The target was the 16S rRNA (guanine(966)-N(2))-methyltransferase RsmD from Alphaproteobacteria.

Target sequence: MRIVGGRFRGKKLQAPREWDGRPTSDRTRESIFNILAHGIEGGDPAGDGADGLGVLDLFCGTGALGLEALSRGADRAVFIDADPVALRAVKANAGAMGLARAIVALSLDATRLAPPPRLVRAPFDLAFLDPPYHQDLAAPALLALAQRGWLAPGAVVVLEQAADEKPPALPAFEALDNRTYGAAQVTFLRHRG

Starting minibinder sequence: MTKEEIDKLSNEEFLEFLVHDADEYGYEIEKTSVFKAYLKTGELSDEGYAELRKSFDEHLASR

Predicted starting complex, target first:
């Protein structure tokens, strides 16, 4: 896995051997960020060029999505995964990029989020959700984000699911786009709040 | 960073230090009951900050 664009293009990301998660491919990540930059208003991690976005990476794994956003101009990123092995990898990868001060990594259940602690500096303008396939975790995580104040009004959410799952239809979110990448689909959502 | 510099940090600065830098001292804030409760409630009281400062001081003294 490598950072595809921005300041840290080409930087190799490490995954520990004991982590058995599914990383998004470099090609899929490149496509996601091209769509965010060129196809979705408010999706570019660099923001308006003066102030980058705050980014949330739920079910973050080794942090490839959130770290790519930081490379492309996001100001800060918060990484959430229930697996502490994944979060150690996020911290190690961010440290190798000189980004330790730009990130917060928390071991939390993304489907049961409390109101955001002050430390995370919510709300967020851009969020990535990559829940484990076929466990029906996307809808409860999206509801928690909307109901607990983690997302700014108009925030963009990028949801990855298996290609054969149904994307959630929730009143708080408008579907902007949906793309298929082999066995995965990616749905781009806007937070109505 | 010296103990004196750490003691002068505001509560918010001290929390930032514990999250980003204290692992260099072998301190793991994420294992403390105070921080776990903070993450569940979203709030950290003045008493919670005092408990974290005591926890960190005790950690340094045990090294």
């Amino acid at each position: 896995m490598r950072i595809v664009g921005g300041r840290f293009r080409g930087k190799k990301l490490q995954a520990p051997r004991e982590w058995d998660g599914r990383p998004t491919s470099d090609r899929t990540r490149e496509s996601i960020f091209n769509i965010l930059a060129h196809g979705i208003e408010g999706g570019d991690p660099a923001g308006d060029g003066a102030d980058g976005l705050g980014v949330l990476d739920l079910f973050c794994g080794t942090g490839a999505l959130g770290l790519e956003a930081l490379s492309r101009g996001a100001d800060r990123a918060v990484f959430i995964d229930a697996d502490p092995v994944a979060l150690r990898a996020v911290k190690a990868n961010a440290g190798a990029m000189g980004l330790a001060r730009a990130i917060v990594a928390l071991s939390l259940d993304a489907t049961r989020l409390a109101p955001p602690p002050r430390l995370v500096r919510a709300p967020f303008d851009l969020a990535f959700l990559d829940p484990p396939y076929h466990q029906d975790l996307a809808a409860p995580a999206l509801l928690a984000l909307a109901q607990r104040g983690w997302l700014a009004p108009g925030a963009v959410v990028v949801l990855e699911q298996a290609a054969d799952e149904k994307p959630p239809a929730l009143p708080a979110f408008e579907a902007l786009d949906n793309r298929t990448y082999g066995a995965a689909q990616v749905t781009f959502l806007r937070h109505r709040g | 960073m010296t103990k004196e510099e750490i003691d002068k940090l505001s509560n918010e600065e001290f929390l930032e230090f514990l999250v980003h830098d204290a692992d260099e001292y072998g301190y793991e804030i994420e294992k403390t009951s105070v921080f776990k409760a903070y993450l569940k409630t979203g709030e950290l009281s003045d008493e919670g900050y005092a408990e974290l400062r005591k926890s960190f001081d005790e950690h340094l003294a045990s090294r």

All structures and binding effects described here were computed, and none was measured in an experiment.

## Step 1: His20Asp/Tyr38Asp

His20Asp/Tyr38Asp was predicted to be damaging relative to the starting design, which remained the baseline. It replaced aromatic rings in the binder's second and third helices with short, negatively charged side chains. Neither design could be placed reliably on the target, so contacts could not explain the decline.

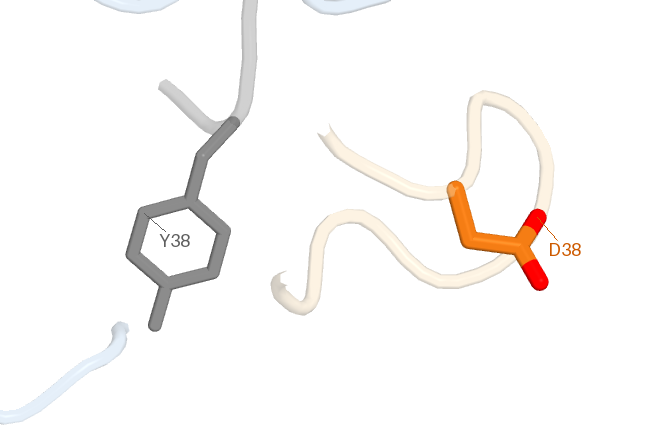
Tyr38Asp is shown with the old binder laid onto the new pose and no target residue near enough to draw; in close-ups, old side chains are gray, new ones orange and target residues blue. Each close-up shows one of several predicted models, with close polar atoms joined by dashes; the description keeps to bonds found in a majority of the models.

## Step 2: Glu16Asp/Asp46Glu

Glu16Asp/Asp46Glu was predicted to be neutral, and the baseline was kept. Both substitutions preserved charge, shortening an acidic side chain in the binder's second helix and lengthening one in its fourth. The binder's position on the target remained uncertain.

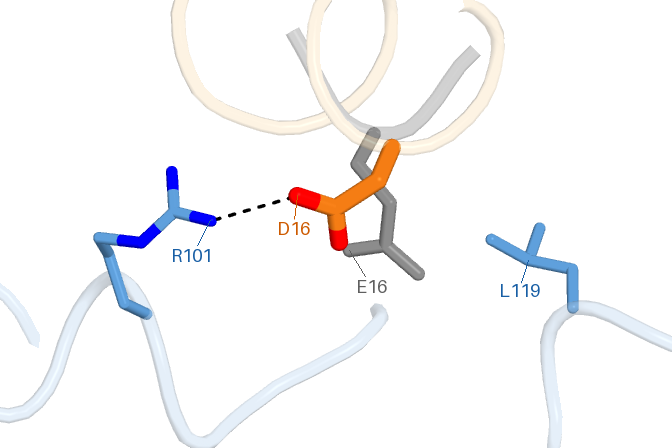
Glu16Asp is shown with target Arg101 and Leu119.

## Step 3: Leu15Asp/Tyr38Phe

With Leu15Asp/Tyr38Phe, predicted affinity decreased, and the pair was dropped. One substitution put a charge in place of a hydrophobic side chain in the second helix, and the other removed a hydroxyl from the third. There was still no trustworthy complex from which to read a cause.

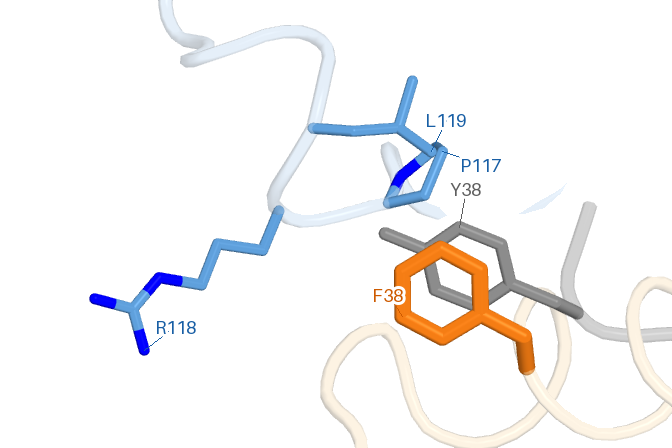
Tyr38Phe is shown with target Pro117, Arg118 and Leu119.

## Step 4: Glu16Asp/Phe35Tyr

Glu16Asp/Phe35Tyr was expected to enhance affinity greatly and became the baseline. For the first time, the binder took up a well-defined position. Its Asp16 formed a salt bridge with Arg101 in a target helix, while its Tyr35, in the third helix, rested against target Leu119.

These were sensible pairings, a carboxylate with a positive guanidinium group and a ring with a hydrophobic side chain. Glu16Asp had brought no gain in step 2, which might point to Tyr35 or to the combination, but neither substitution was tested alone.

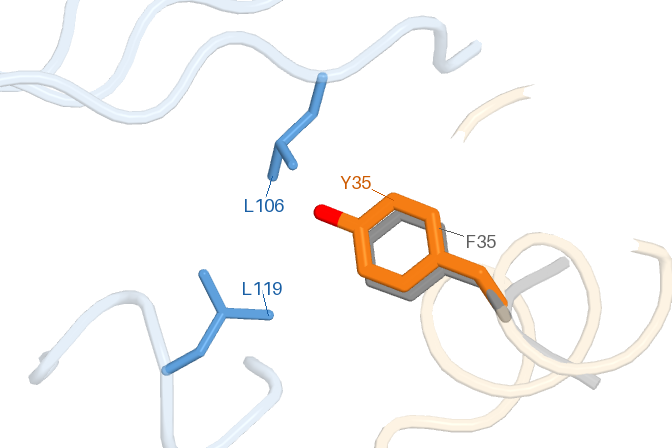
Phe35Tyr is shown with target Leu106 and Leu119.

## Step 5: Glu12Asp/His20Asn

Glu12Asp/His20Asn was predicted to be strongly deleterious and was discarded. In the baseline, binder Glu12 lay along target Arg118 and formed a salt bridge with it. Binder His20 sat against target Arg101 and hydrogen-bonded to the backbone of Ile103, in a target strand.

The variant had no clear binding position. Both new side chains remained polar but were smaller, so either might have fallen short of its partner.

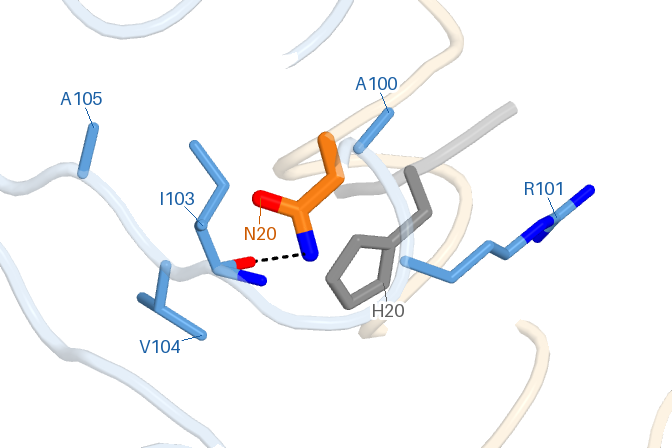
His20Asn is shown with target Ala100, Arg101, Ile103, Val104 and Ala105.

## Step 6: Leu15Val/Leu39Tyr

Predicted affinity fell sharply with Leu15Val/Leu39Tyr, leaving the baseline unchanged. Binder Leu15 had only grazed target Leu119, while binder Leu39 had made hydrophobic contact with Leu106 in a target strand. The variant could not be placed with confidence. Valine has less reach and suits a helix less well than leucine, and tyrosine may have been too bulky or polar beside Leu106.

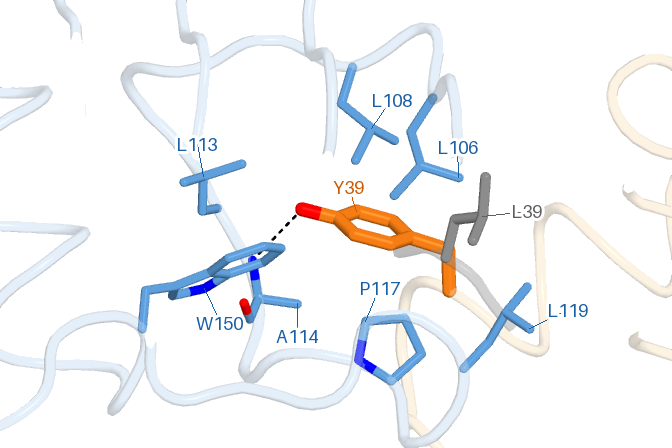
Leu39Tyr is shown with target Leu106, Leu108, Leu113, Ala114, Pro117, Leu119 and Trp150.

## Step 7: Asp21Ala/Tyr38Asp

Asp21Ala/Tyr38Asp was predicted to be very harmful and was not kept. Binder Asp21 had joined Asp16 in pairing with target Arg101. Binder Tyr38 had nestled against target Pro117 and Leu119 and hydrogen-bonded to the backbone of Arg118 and Leu119.

Alanine cannot form a salt bridge, and aspartate offers no broad nonpolar face. Either loss could explain why the modelled complex was no longer reliable.

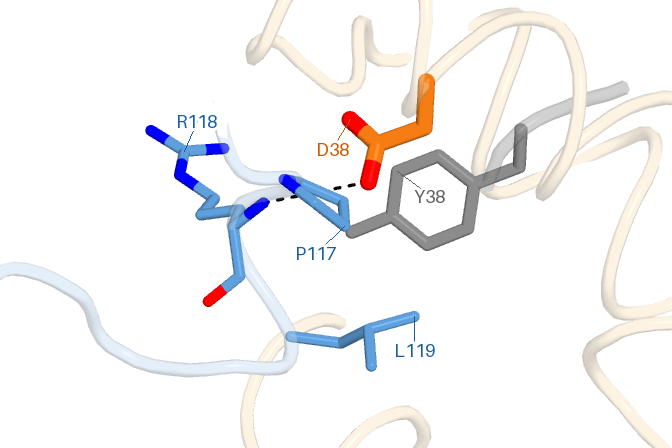
Tyr38Asp is shown with target Pro117, Arg118 and Leu119.

## Step 8: Tyr38Trp/Leu39Met

Tyr38Trp/Leu39Met was expected to reduce affinity severely, so the baseline stood. These neighbors in the binder's third helix had covered target Pro117, Leu119 and Leu106. Although the new residues were still aromatic and hydrophobic, respectively, the binding position became uncertain. Shape may have mattered here, since tryptophan is wider than tyrosine and places its hydrogen-bonding group differently, while methionine lacks leucine's branch.

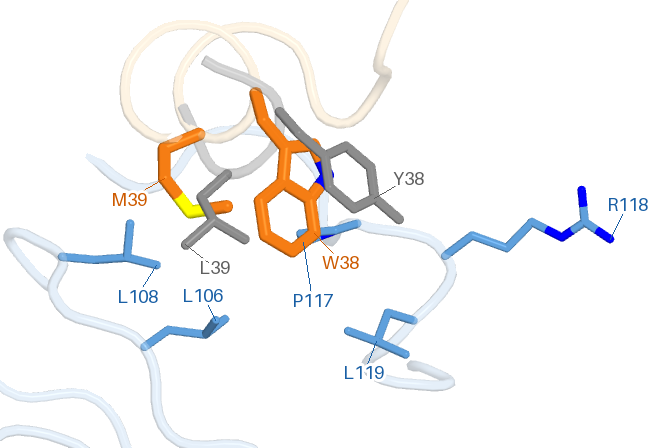
Tyr38Trp/Leu39Met is shown with target Leu106, Leu108, Pro117, Arg118 and Leu119.

## Step 9: Ile6Leu/His20Gln

Ile6Leu/His20Gln was predicted to be highly damaging and was set aside. Ile6, in the binder's first helix, had no consistent contact with the target, whereas His20 had engaged target Arg101 and Ile103. No dependable complex emerged for the variant. Glutamine, like asparagine in step 5, can form hydrogen bonds but lacks a ring to lay against arginine. That made position 20 the likelier cause, although Leu6 could have affected the binder's fold.

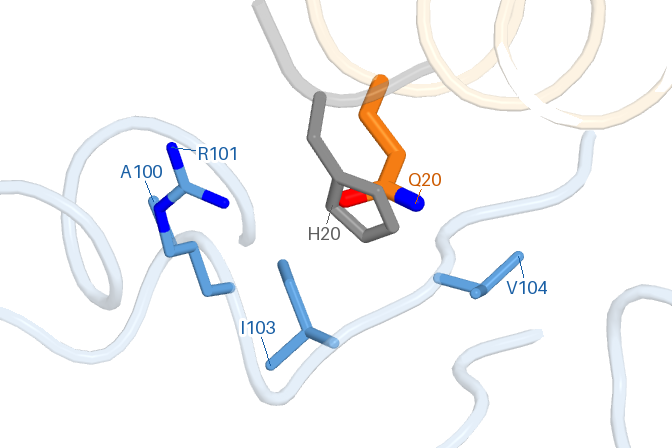
His20Gln is shown with target Ala100, Arg101, Ile103 and Val104.

## Step 10: Glu12Asp/Lys40Gln

Glu12Asp/Lys40Gln was predicted to be beneficial and was carried forward in a new baseline. Binder Asp12 kept the salt bridge to target Arg118, though with less side-chain packing than Glu12. In the third helix, Lys40 had brushed Ala114 in a target loop, and Gln40 lightly touched both Ala114 and Leu108.

These small shifts did not clearly explain the gain, though removing a positive charge may have suited this arginine-rich part of the target. Because Asp12 was accommodated here, His20Asn became the more probable cause of the loss in step 5.

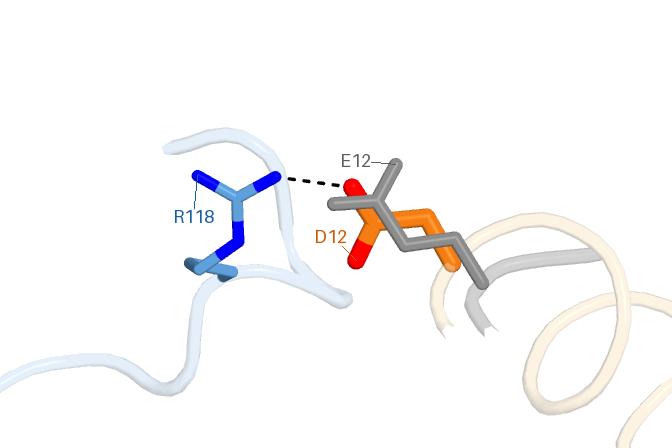
Glu12Asp is shown with target Arg118.

## Step 11: Glu30Leu/Tyr38Asn

For Glu30Leu/Tyr38Asn, predicted affinity decreased steeply, and neither substitution was retained. Glu30, in a binder loop, had formed a salt bridge with Lys91 in a target helix, which leucine could not do. Asparagine at binder position 38 lacked the ring that had lain against target Pro117 and Leu119, and probably the reach for the neighboring backbone. The variant had no convincing placement, and the two effects could not be separated.

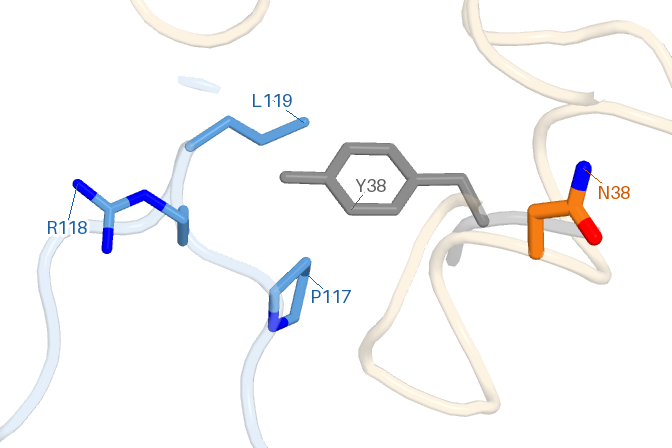
Tyr38Asn is shown with target Pro117, Arg118 and Leu119.

## Step 12: Val19Leu/His20Asn

Val19Leu/His20Asn was predicted to be markedly harmful, and the baseline was kept. Binder Val19 had rested on target Leu119, while the adjacent His20 engaged target Arg101 and Ile103. The binding position again became unclear. The larger leucine may have crowded Leu119, but the substitution shared with step 5 added to the suspicion that asparagine could not stand in for histidine.

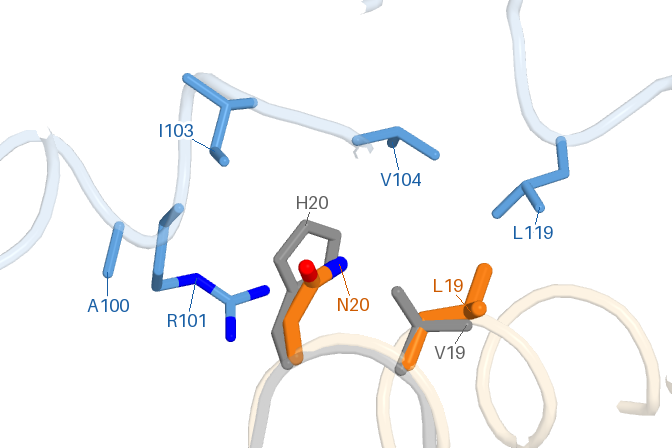
Val19Leu/His20Asn is shown with the variant laid onto the earlier design's pose, beside target Ala100, Arg101, Ile103, Val104 and Leu119.

## Step 13: Leu15Met/Asp23Glu

Leu15Met/Asp23Glu was predicted to be advantageous, and both second-helix substitutions entered the baseline. Binder Met15 lay against target Leu119, as Leu15 had by this stage, and neither residue at position 23 made a lasting target contact.

The contacts therefore left the gain unexplained. Flexible methionine may have fitted Leu119 better, and glutamate generally favors a helix more than aspartate does.

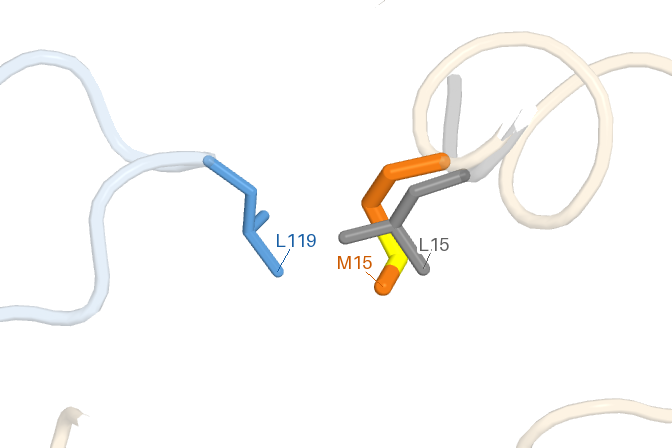
Leu15Met is shown with target Leu119.

## Step 14: Asp21His/Gly42Asn

Asp21His/Gly42Asn was expected to reduce affinity greatly and was rejected. Histidine removed the negative charge with which binder Asp21 had paired with target Arg101. Gly42, in a binder loop, had skimmed the target loop from Ala114 to Pro117.

The variant could not be positioned reliably. As in step 7, the lost salt bridge was a plausible cause, but adding a side chain so near the target's prolines could also have caused crowding.

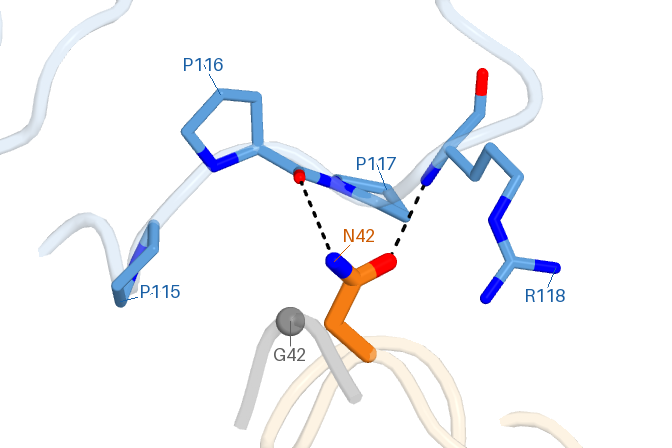
Gly42Asn is shown with target Pro115, Pro116, Pro117 and Arg118.

## Step 15: Tyr35Phe/Gln40Leu

Tyr35Phe/Gln40Leu was predicted to be tolerated, with little change in affinity, and the baseline stayed as it was. Binder Phe35 kept the contact with target Leu119 and added one with Leu106. Binder Leu40 still brushed target Ala114 but no longer Leu108, which binder Leu39 now contacted.

The extra hydrophobic contact brought no net predicted gain. The result also suggested that the Tyr35 hydroxyl, introduced in step 4, was dispensable in this background.

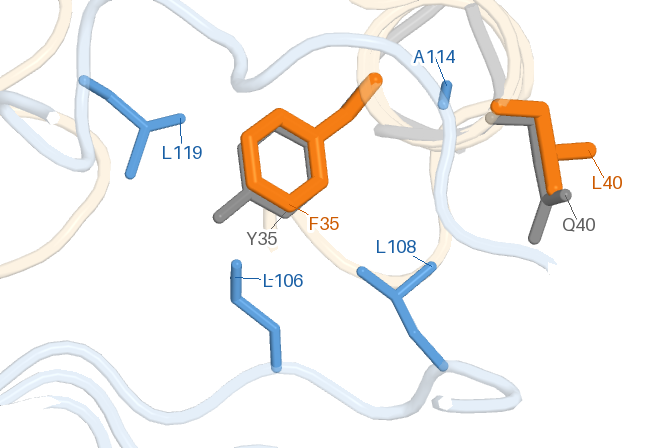
Tyr35Phe/Gln40Leu is shown with target Leu106, Leu108, Ala114 and Leu119.

## Step 16: His20Phe/Glu23Asp

His20Phe/Glu23Asp was predicted to be deleterious and was not adopted. Binder Phe20 still lay against target Arg101 but lost the hydrogen bond to the Ile103 backbone, and position 23 remained without a steady contact. Elsewhere, binder Asp16 switched its salt bridge from target Arg101 to Arg121, and binder Val19 regained contact with Leu119.

Unlike the Asn20 and Gln20 variants, this one kept a defined position. That suggested that a ring helped seat the binder and that histidine's hydrogen bond added to it, although the return to Asp23 could also have caused the decline.

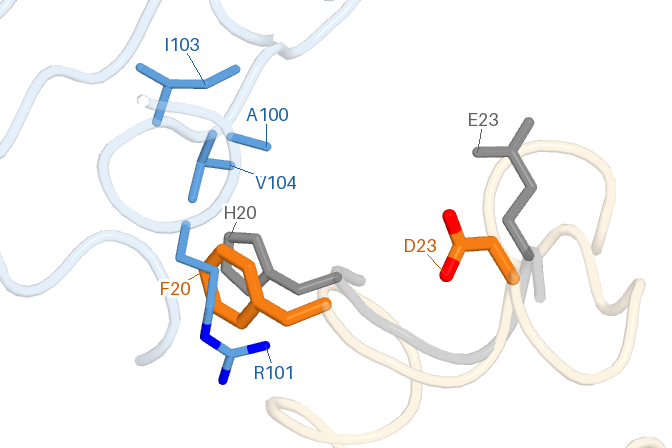
His20Phe/Glu23Asp is shown with target Ala100, Arg101, Ile103 and Val104.

## The resulting design and the target's preferences

The best design overall was the baseline from step 13, carrying Glu12Asp/Leu15Met/Glu16Asp/Asp23Glu/Phe35Tyr/Lys40Gln. It had a confidently modelled interface and far higher predicted affinity than the starting design.

Final sequence: MTKEEIDKLSNDEFMDFLVHDAEEYGYEIEKTSVYKAYLQTGELSDEGYAELRKSFDEHLASR

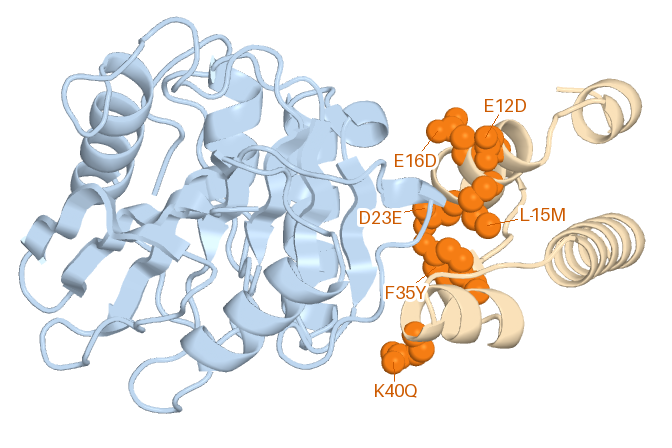
The whole final complex is shown with the target in pale blue, the binder in pale orange and side chains that differ from the start as orange spheres.

The predictions favored acidic binder residues facing the target's positive charges: Asp12 at Arg118, Asp16 and Asp21 at Arg101, and Glu30 at Lys91. At binder position 20 they favored histidine, which combined a ring against target Arg101 with a hydrogen bond to the Ile103 backbone.

They also favored close nonpolar contact, with binder Met15 and an aromatic residue at position 35 on target Leu119, and binder Leu39 on target Leu106. Binder Tyr38 supplied both packing against target Pro117 and Leu119 and hydrogen bonds to the backbone of Arg118 and Leu119.

The predictions argued against replacing binder His20, Tyr38 or Leu39, removing the charge at positions 21 or 30, putting aspartate or valine at 15, and enlarging Val19 or Gly42. Because every substitution was tested with a partner, these cautions were inferences, best supported at His20 and Tyr38, where several different replacements all accompanied predicted losses.